Fitting an antibody Fv to a GIY-YIG nuclease family protein

A protein surface that mixes hydrocarbon with charge poses an awkward problem: a partner must cover the nonpolar groups without stranding polar ones away from water. The site on this GIY-YIG nuclease family protein from Bacillaceae was of that kind, with aliphatic and aromatic side chains lying among aspartates, a lysine and loop backbone. All structures and binding changes described here were predicted computationally, and none was observed experimentally.

The target sequence was: MELNNYLSLFDDYIVAPGFNRSDISKWFSMNKHKDNNRGVYAILNYKLEILYIGSSIDLRNRVPHHLYQDKLTGYFQDVLLVGIKYVAEGDVTGLERDYIRKLKPKLNKYRYNFRS

The starting Fv was: VH: QVQLQESGPGLVKPSETLSLTCTVSGSSFKREPWHWVRQPPGKGLEGLGVIEHNGMTYYNSALMSRVTISKDNSKSQVSLKMSSLTAADTAVYYCARVDLVKGLDVWGQGTTVTVSS VL: DIQMTQSPSSLSASLGDRVTISCSASQGINKRLNWYQQKPDGTVKLLIYYADSLQSGVPSRFSGSGSGTDYTLTISSLQPEDIATYYCQQEGNYPLTFGGGTKLEIK

Co-folded model of the target and the binder:
């Protein structure tokens, strides 16, 4: 998948060299409109693979939580960006499911059981 | 085809402010980061800073008190301002596109700036 | 800022030699390192990205390796057109920073 084709599926993207928590927090503070905090997110690596797709009504807290969970740190060392598709109203989980079916992220099958 | 062209004064007096503009064609400008780099005569490349697609800026810490990078999406232009110039700021100044995967993949030809009385 | 230490600062080698240039970061950068070539006329082009990925159109005699803080550019068999100055540049954290450069000359 070409990077531009991937980016066309999303409204915006988070990029921060090294993907440390402080840069992610800075990104969210710069994009602090309330309507830009609900949606689907997708984690893309330097191999242009979609690693994981999730959703939240609170992206500001969910995205860093997912990236920096102790049990997941080894899987996200090569992250390039996080794409975001905003969902101003309605069911974010339905859109997440549609994106997972379409894009077939590498880690969702192995990690689905921990979402309970 | 992406093209970058730097423009601005070739000669500037000490203590004044340098203003350079990078005009971009052939790209989707607003969705990409842009970097300024300089090279003093006989010396290496020195990054000045980057402006992200959303307007966030990150500067070389040795220069951050004097450097401002901004952009105008409607004109496809990235600007560099540097205050309090000294002779040490004499250099070739480049703008470059940041490819998210590959780094600085397209460079301008550079513009020479001389700081002299 | 991440400091990049590049060595050697200059190098003379014969045609056909294997040339190795080293780059060291002041902290781990997780392979987020690029290599550039600056020809004597001042033009700069990308050679290697993400430590070991070859840019399109770059000859296969160029290769990169490394992880953590230590990275290497290798030219397997030096050619006349490889006369240039070589720079590493990190993307492990902002601001993006360059090594001091390695000027390569042919004996």
């Amino acid at each position: 998948m070409e990077l531009n084709n991937y980016l066309s599926l999303f409204d915006d993207y988070i990029v921060a060299p090294g993907f440390n928590r402080s840069d992610i927090s800075k990104w969210f503070s710069m994009n602090k409109h309330k309507d830009n905090n609900r949606g689907v997110y997708a984690i893309l690596n330097y191999k242009l693979e979609i690693l994981y797709i999730g959703s939240s009504i609170d992206l500001r807290n969910r995205v860093p939580h997912h990236l920096y969970q102790d049990k997941l740190t080894g899987y996200f060392q090569d992250v390039l960006l996080v794409g975001i598709k905003y969902v101003a109203e309605g069911d974010v989980t339905g859109l997440e499911r549609d994106y997972i079916r379409k894009l077939k992220p590498k880690l969702n099958k192995y990690r689905y059981n921990f979402r309970s | 085809q992406v093209q970058l062209q730097e423009s601005g004064p070739g000669l500037v007096k000490p203590s004044e402010t340098l203003s350079l503009t990078c005009t971009v064609s052939g790209s989707s400008f607003k969705r990409e980061p842009w970097h300024w780099v300089r090279q003093p005569p006989g010396k290496g490349l020195e990054g000045l800073g980057v402006i992200e697609h959303n307007g966030m800026t990150y500067y070389n810490s040795a220069l951050m008190s004097r450097v401002t990078i901004s952009k105008d999406n409607s004109k496809s232009q990235v600007s560099l301002k540097m205050s309090s110039l000294t002779a040490a700021d004499t250099a070739v100044y480049y703008c470059a596109r940041v490819d998210l995967v590959k780094g600085l993949d397209v460079w301008g030809q550079g513009t020479t700036v001389t700081v002299s009385s | 800022d991440i400091q990049m230490t590049q060595s050697p600062s200059s190098l003379s080698a014969s045609l056909g030699d294997r040339v190795t240039i080293s780059c060291s970061a002041s902290q781990g950068i997780n392979k987020r390192l690029n290599w550039y070539q600056q020809k004597p006329d001042g033009t700069v082009k990308l050679l290697i990205y993400y430590a070991d990925s070859l840019q399109s159109g770059v000859p296969s005699r160029f290769s990169g390796s490394g992880s953590g803080t230590d990275y290497t550019l290798t030219i397997s068999s030096l050619q006349p057109e490889d006369i240039a100055t070589y720079y590493c540049q990190q993307e492990g954290n902002y601001p993006l920073t360059f090594g001091g450069g390695t000027k390569l000359e042919i004996k």

Numbering runs sequentially along each chain and follows no antibody scheme. Binder residues carry the prefix VH or VL, and all others belong to the target. Each step edited the running best, initially the starting Fv, and was compared with it.

The first step, VL p.Tyr50Ile + VL p.Tyr94Gly, was predicted to destabilize the complex greatly. VL Tyr50 in CDR-L2 had packed against Tyr46, and VL Tyr94 in CDR-L3 against Pro17. The variant could not be placed reliably on the target. Losing the aromatic faces was a plausible cause, though the two edits could not be separated.

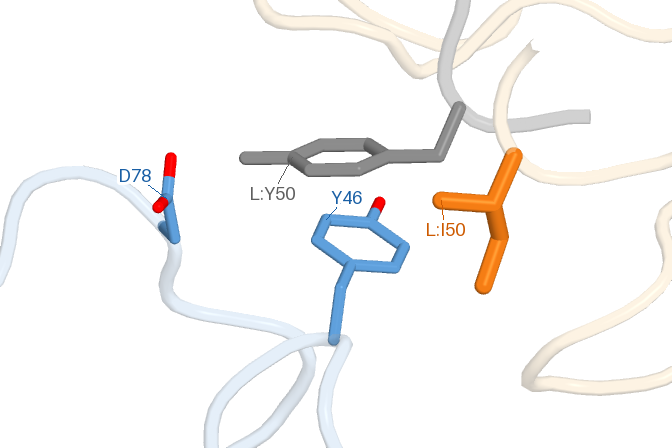
VL p.Tyr50Ile beside Tyr46 and Asp78, with the old side chain gray, the new one orange and target residues blue, as in every close-up. The close-ups each come from a single predicted structure, whose polar contacts are dashed; the text goes by what most predictions agree on, which may be fewer bonds.

With VH p.Met56Tyr + VH p.Leu100Val, predicted binding was probably reduced. VH Met56 in CDR-H2 had lain across helical Lys26, Trp27 and Met30, whereas tyrosine reached only Met30. In CDR-H3, VH Leu100 had touched Leu3, Tyr13 and Val15; the shorter valine kept Val15 and met Leu80 instead. Either edit may have loosened the nonpolar fit.

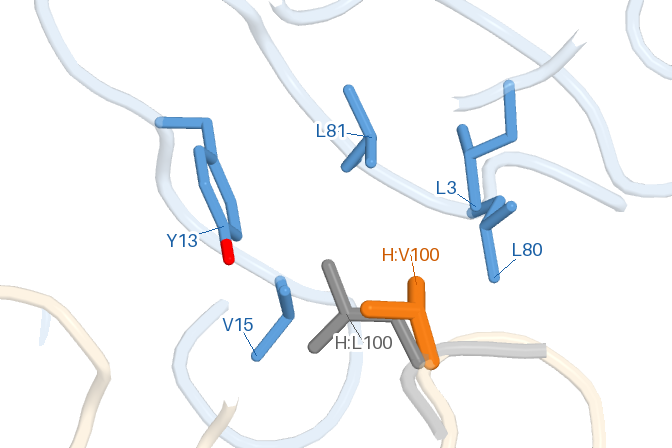
VH p.Leu100Val with Leu3, Tyr13, Val15, Leu80 and Leu81.

Next, VH p.Arg31Gln + VL p.Asn93Asp scored far below the running best, and its binding mode was uncertain. VH Arg31 in CDR-H1 had bonded to Tyr13 through its backbone, which glutamine could also do. VL Asn93 had only brushed Pro17, Asn20 and Asp23. The pair removed a positive charge and added a negative one near Asp23, so repulsion was a possible explanation.

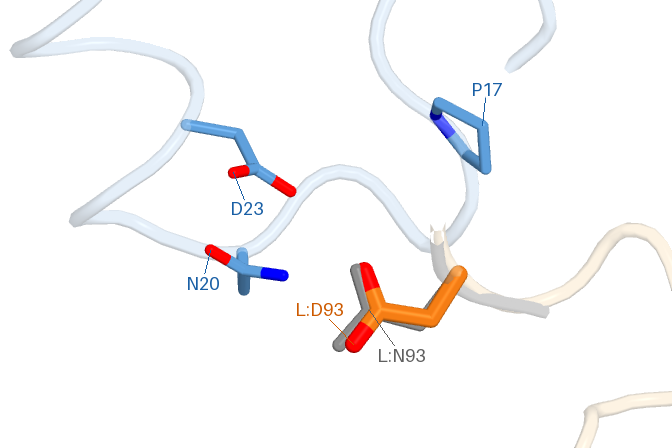
VL p.Asn93Asp, superimposed on the earlier pose, near Pro17, Asn20 and Asp23.

VL p.Leu96Trp left predicted binding essentially unchanged. The leucine in CDR-L3 had grazed Pro17, and the larger indole found no lasting contact with the target. The starting Fv remained the running best.

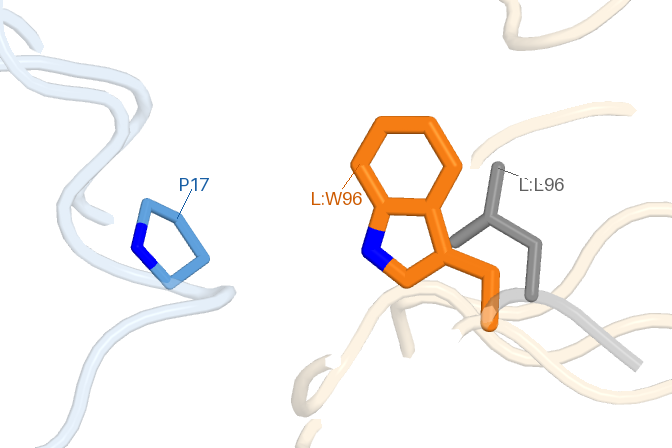
VL p.Leu96Trp near Pro17.

The combination VH p.Leu100Val + VL p.Asn93Leu was computed to be strongly unfavorable, with no dependable pose. It shortened the side chain that had touched Leu3, Tyr13 and Val15, and put hydrocarbon beside polar Asn20 and Asp23. Valine had still allowed a pose in the second step, which suggested that VL Leu93, or the pairing, added to the damage.

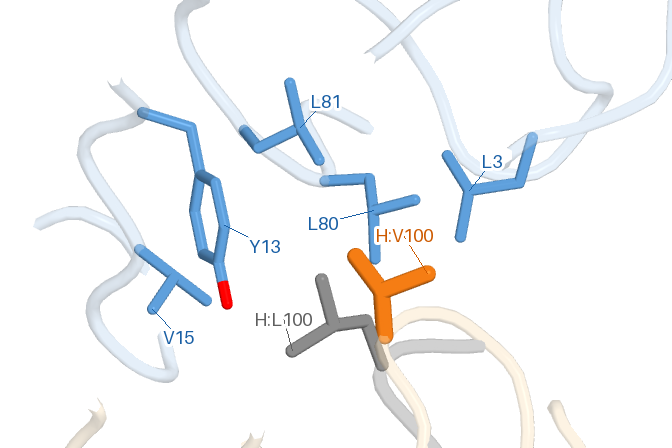
VH p.Leu100Val, overlaid on the earlier pose, among Leu3, Tyr13, Val15, Leu80 and Leu81.

After VL p.Tyr50Phe, the modelled interaction got weaker. Phenylalanine packed against Tyr46 just as tyrosine had, so the contacts did not explain the loss. The only chemical difference was the hydroxyl, which may have had a polar role near Asp78.

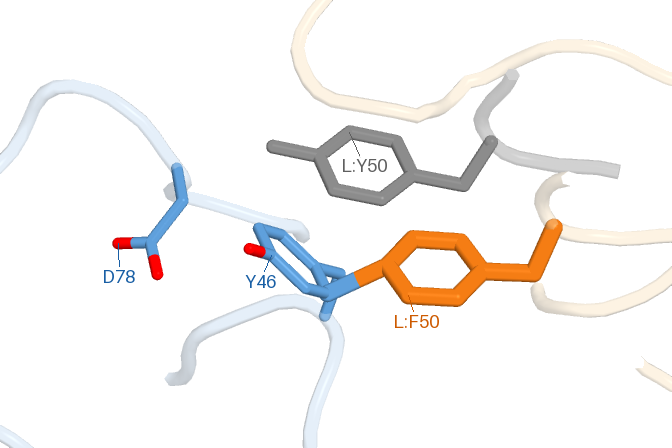
VL p.Tyr50Phe beside Tyr46 and Asp78.

With VH p.Glu52Tyr + VH p.Met56Ile, predicted binding was improved. VH Glu52 had offered a carboxylate to nonpolar Val15 and scarcely reached it; tyrosine packed against both Val15 and Trp27. Isoleucine preserved the contacts with Lys26, Trp27 and Met30. Nearby, VH His53 met Trp27, VH Asn54 met Met30, and VH Tyr58 hydrogen-bonded to Asp23. A better nonpolar match across CDR-H2 was the likely reason, although neither edit was tested alone. Both were carried forward in the new running best.

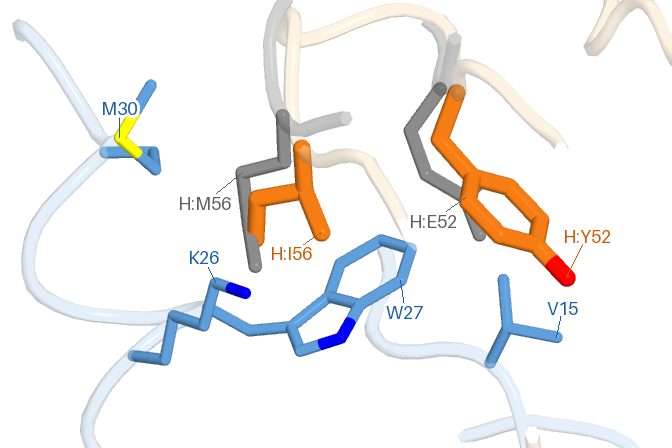
VH p.Glu52Tyr + VH p.Met56Ile with Val15, Lys26, Trp27 and Met30.

VH p.Leu100Ser + VL p.Arg32Lys was predicted to destabilize the complex severely, and no trustworthy pose emerged. Serine put a small polar group where leucine had covered Leu3, Tyr13 and Val15. VL Arg32 in CDR-L1 had packed against Tyr46 and hydrogen-bonded to the backbone of Gln77 and Val79. Lysine retained the charge but lacked the flat guanidinium that can bridge neighboring carbonyls. Either loss could have been responsible.

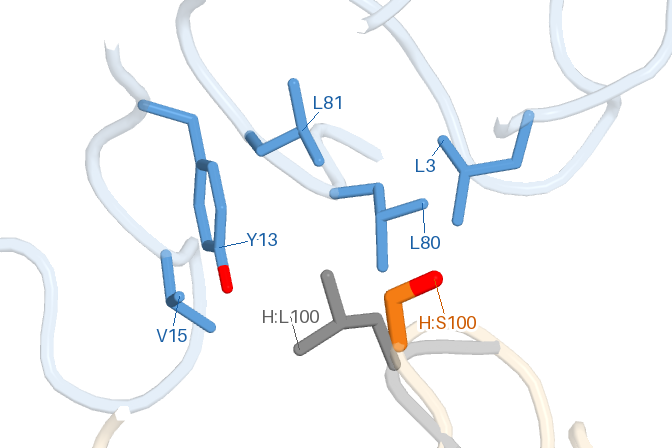
VH p.Leu100Ser, placed on the earlier pose, with Leu3, Tyr13, Val15, Leu80 and Leu81.

Applied to the revised Fv, VL p.Leu96Trp scored above the running best and was kept. The leucine had no persistent target contact, but tryptophan now packed against Pro17 and hydrogen-bonded to its backbone. VH Tyr52 gained Ala16 and Pro17, and VH Tyr58 also met Pro17. In exchange, VH Tyr52 and VH His53 left Trp27, and VH His53 lost its hydrogen bond to Asp12.

Aromatic faces suit a proline ring, and the indole also supplies a hydrogen-bond donor. Because the same edit had been neutral earlier, its benefit evidently depended on the altered CDR-H2, perhaps through a shift that gathered the rings around Pro17.

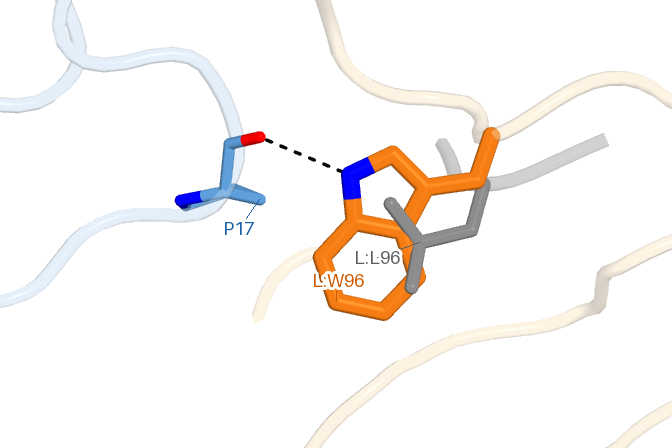
VL p.Leu96Trp beside Pro17.

With VH p.Val101Ile, predicted binding was about the same. Valine in CDR-H3 had packed against Leu80, and isoleucine reached Leu48 as well, while VL Asn30 lost its hydrogen bond to the Gln77 backbone. The changes may have offset each other, and valine was retained.

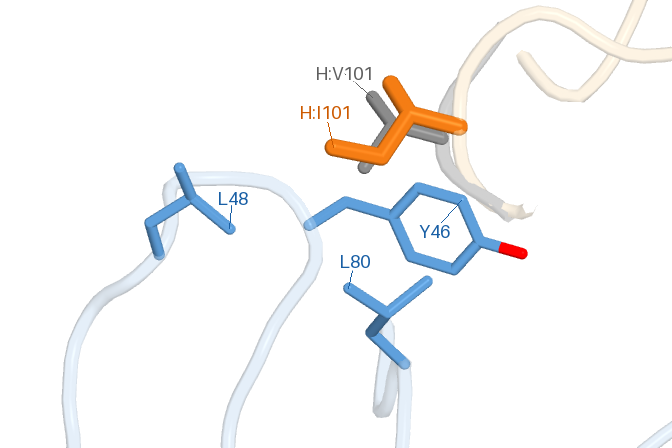
VH p.Val101Ile with Tyr46, Leu48 and Leu80.

On its own, VL p.Arg32Tyr made the modelled interaction much weaker and left the pose unresolved. In the running best, the arginine formed a salt bridge with Asp78 besides packing against Tyr46 and bonding to the Gln77 and Val79 backbone. Tyrosine offered a flat surface but neither the charge nor the array of donors, which this loop apparently needed.

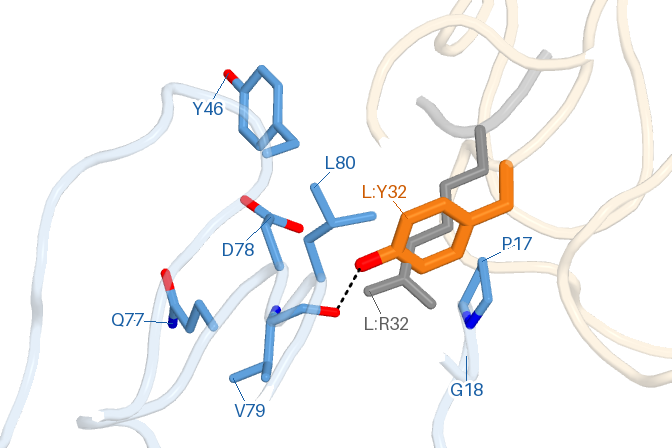
VL p.Arg32Tyr with Tyr46, Gln77, Asp78, Val79 and neighboring target residues.

The pair VL p.Tyr50Lys + VL p.Tyr94Glu was computed to be unfavorable. VL Tyr50 had by now been packing against Tyr46 and Asp78 and hydrogen-bonding to the latter. Lysine kept Tyr46 and bonded to its backbone but, despite its charge, did not engage Asp78. Glutamate only skimmed Pro17, which VL Tyr94 had covered.

VH Tyr52 also left Ala16 and Pro17 for Trp27, and VH Tyr58 released Pro17. New hydrogen bonds from VH His53 to Asp12 and the Tyr13 backbone seemingly failed to compensate.

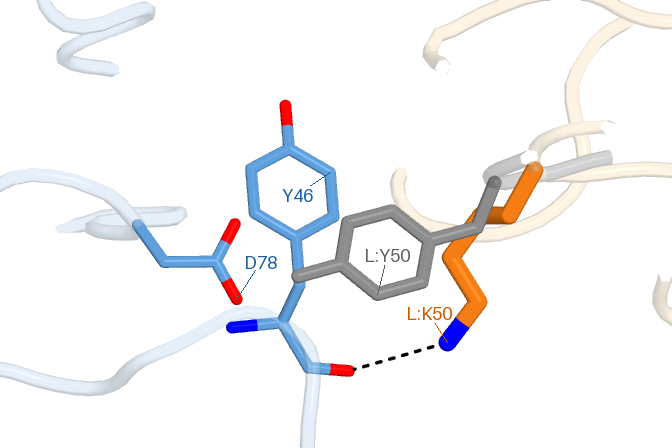
VL p.Tyr50Lys beside Tyr46 and Asp78.

Predicted binding was sharply reduced by VH p.Tyr58Arg + VL p.Arg32Tyr, and the Fv had no convincing placement. VH Tyr58 had packed against Pro17 and Lys26, where arginine risked like-charge repulsion. However, removing VL Arg32 from the loop around Asp78 had already been very damaging alone, so the step revealed little about VH position 58.

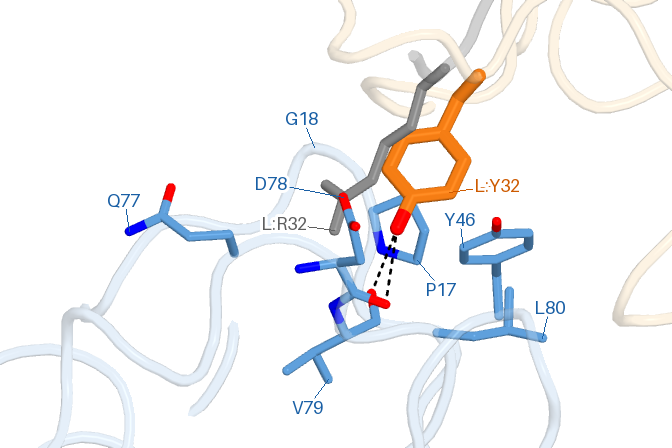
VL p.Arg32Tyr near Tyr46, Gln77, Asp78 and Val79.

VL p.Asn30Ser + VL p.Tyr94Ser scored about level with the running best and was not adopted. VL Ser30 lost the asparagine's hydrogen bond to the Gln77 backbone and lay loosely near Asp78. VL Ser94 still packed against Pro17. A ring at VL position 94 thus seemed dispensable in this background, provided that contact survived.

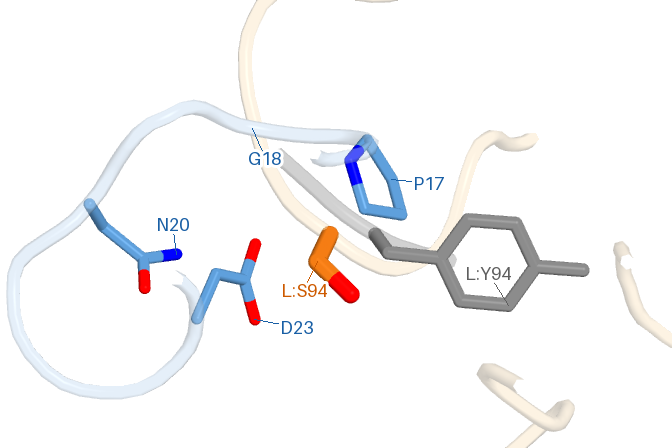
VL p.Tyr94Ser with Pro17, Gly18, Asn20 and Asp23.

VH p.Ile56Lys was computed to be highly unfavorable. Isoleucine had spanned Lys26, Trp27 and Met30, but lysine touched only Met30. The backbone hydrogen bond from VH Thr57 to Lys26 disappeared, as did the packing of VH Tyr58 against Lys26 and VH Val101 against Leu80. A positive charge on this nonpolar patch, next to Lys26, probably pushed CDR-H2 away.

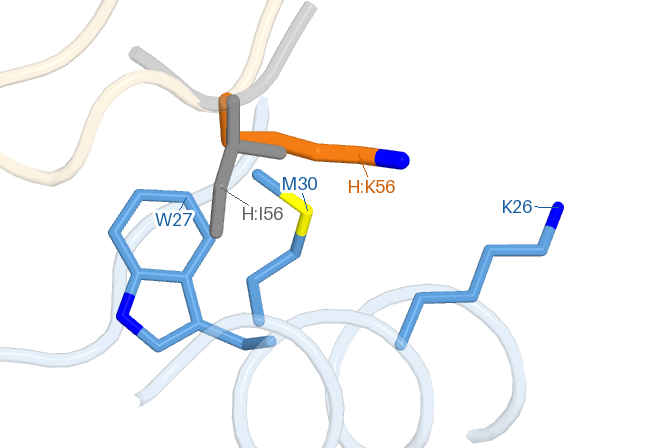
VH p.Ile56Lys with Lys26, Trp27 and Met30.

The best design overall carried VH p.Glu52Tyr + VH p.Met56Ile + VL p.Leu96Trp. It scored far above the starting Fv, and its interface was predicted with confidence.

Its sequence was: VH: QVQLQESGPGLVKPSETLSLTCTVSGSSFKREPWHWVRQPPGKGLEGLGVIYHNGITYYNSALMSRVTISKDNSKSQVSLKMSSLTAADTAVYYCARVDLVKGLDVWGQGTTVTVSS VL: DIQMTQSPSSLSASLGDRVTISCSASQGINKRLNWYQQKPDGTVKLLIYYADSLQSGVPSRFSGSGSGTDYTLTISSLQPEDIATYYCQQEGNYPWTFGGGTKLEIK

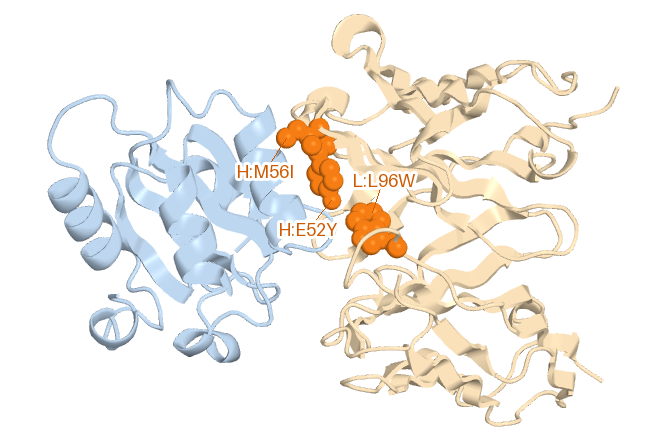
The final complex, with the target pale blue, the binder pale orange and side chains differing from the start as orange spheres.

The predictions favored aromatic cover around Pro17, supplied by VH Tyr52, VH Tyr58 and VL Trp96, with the tryptophan helping only after CDR-H2 had changed. The helix bearing Lys26, Trp27 and Met30 suited an uncharged, aliphatic side chain at VH 56. The loop around Asp78 called for arginine at VL 32 and a tyrosine, hydroxyl included, at VL 50. Leucine at VH 100, against Leu3 and Val15, and asparagine at VL 93, bonded to Asn20, appeared worth keeping, although neither was varied alone.

There was latitude for valine or isoleucine at VH 101 and for serines at VL 30 and VL 94. The changes to avoid, by these predictions, were a positive charge at VH 56, loss of the VL 32 guanidinium or the VL 50 hydroxyl and, less certainly, a smaller residue at VH 100 or an acidic one at VL 93 or VL 94.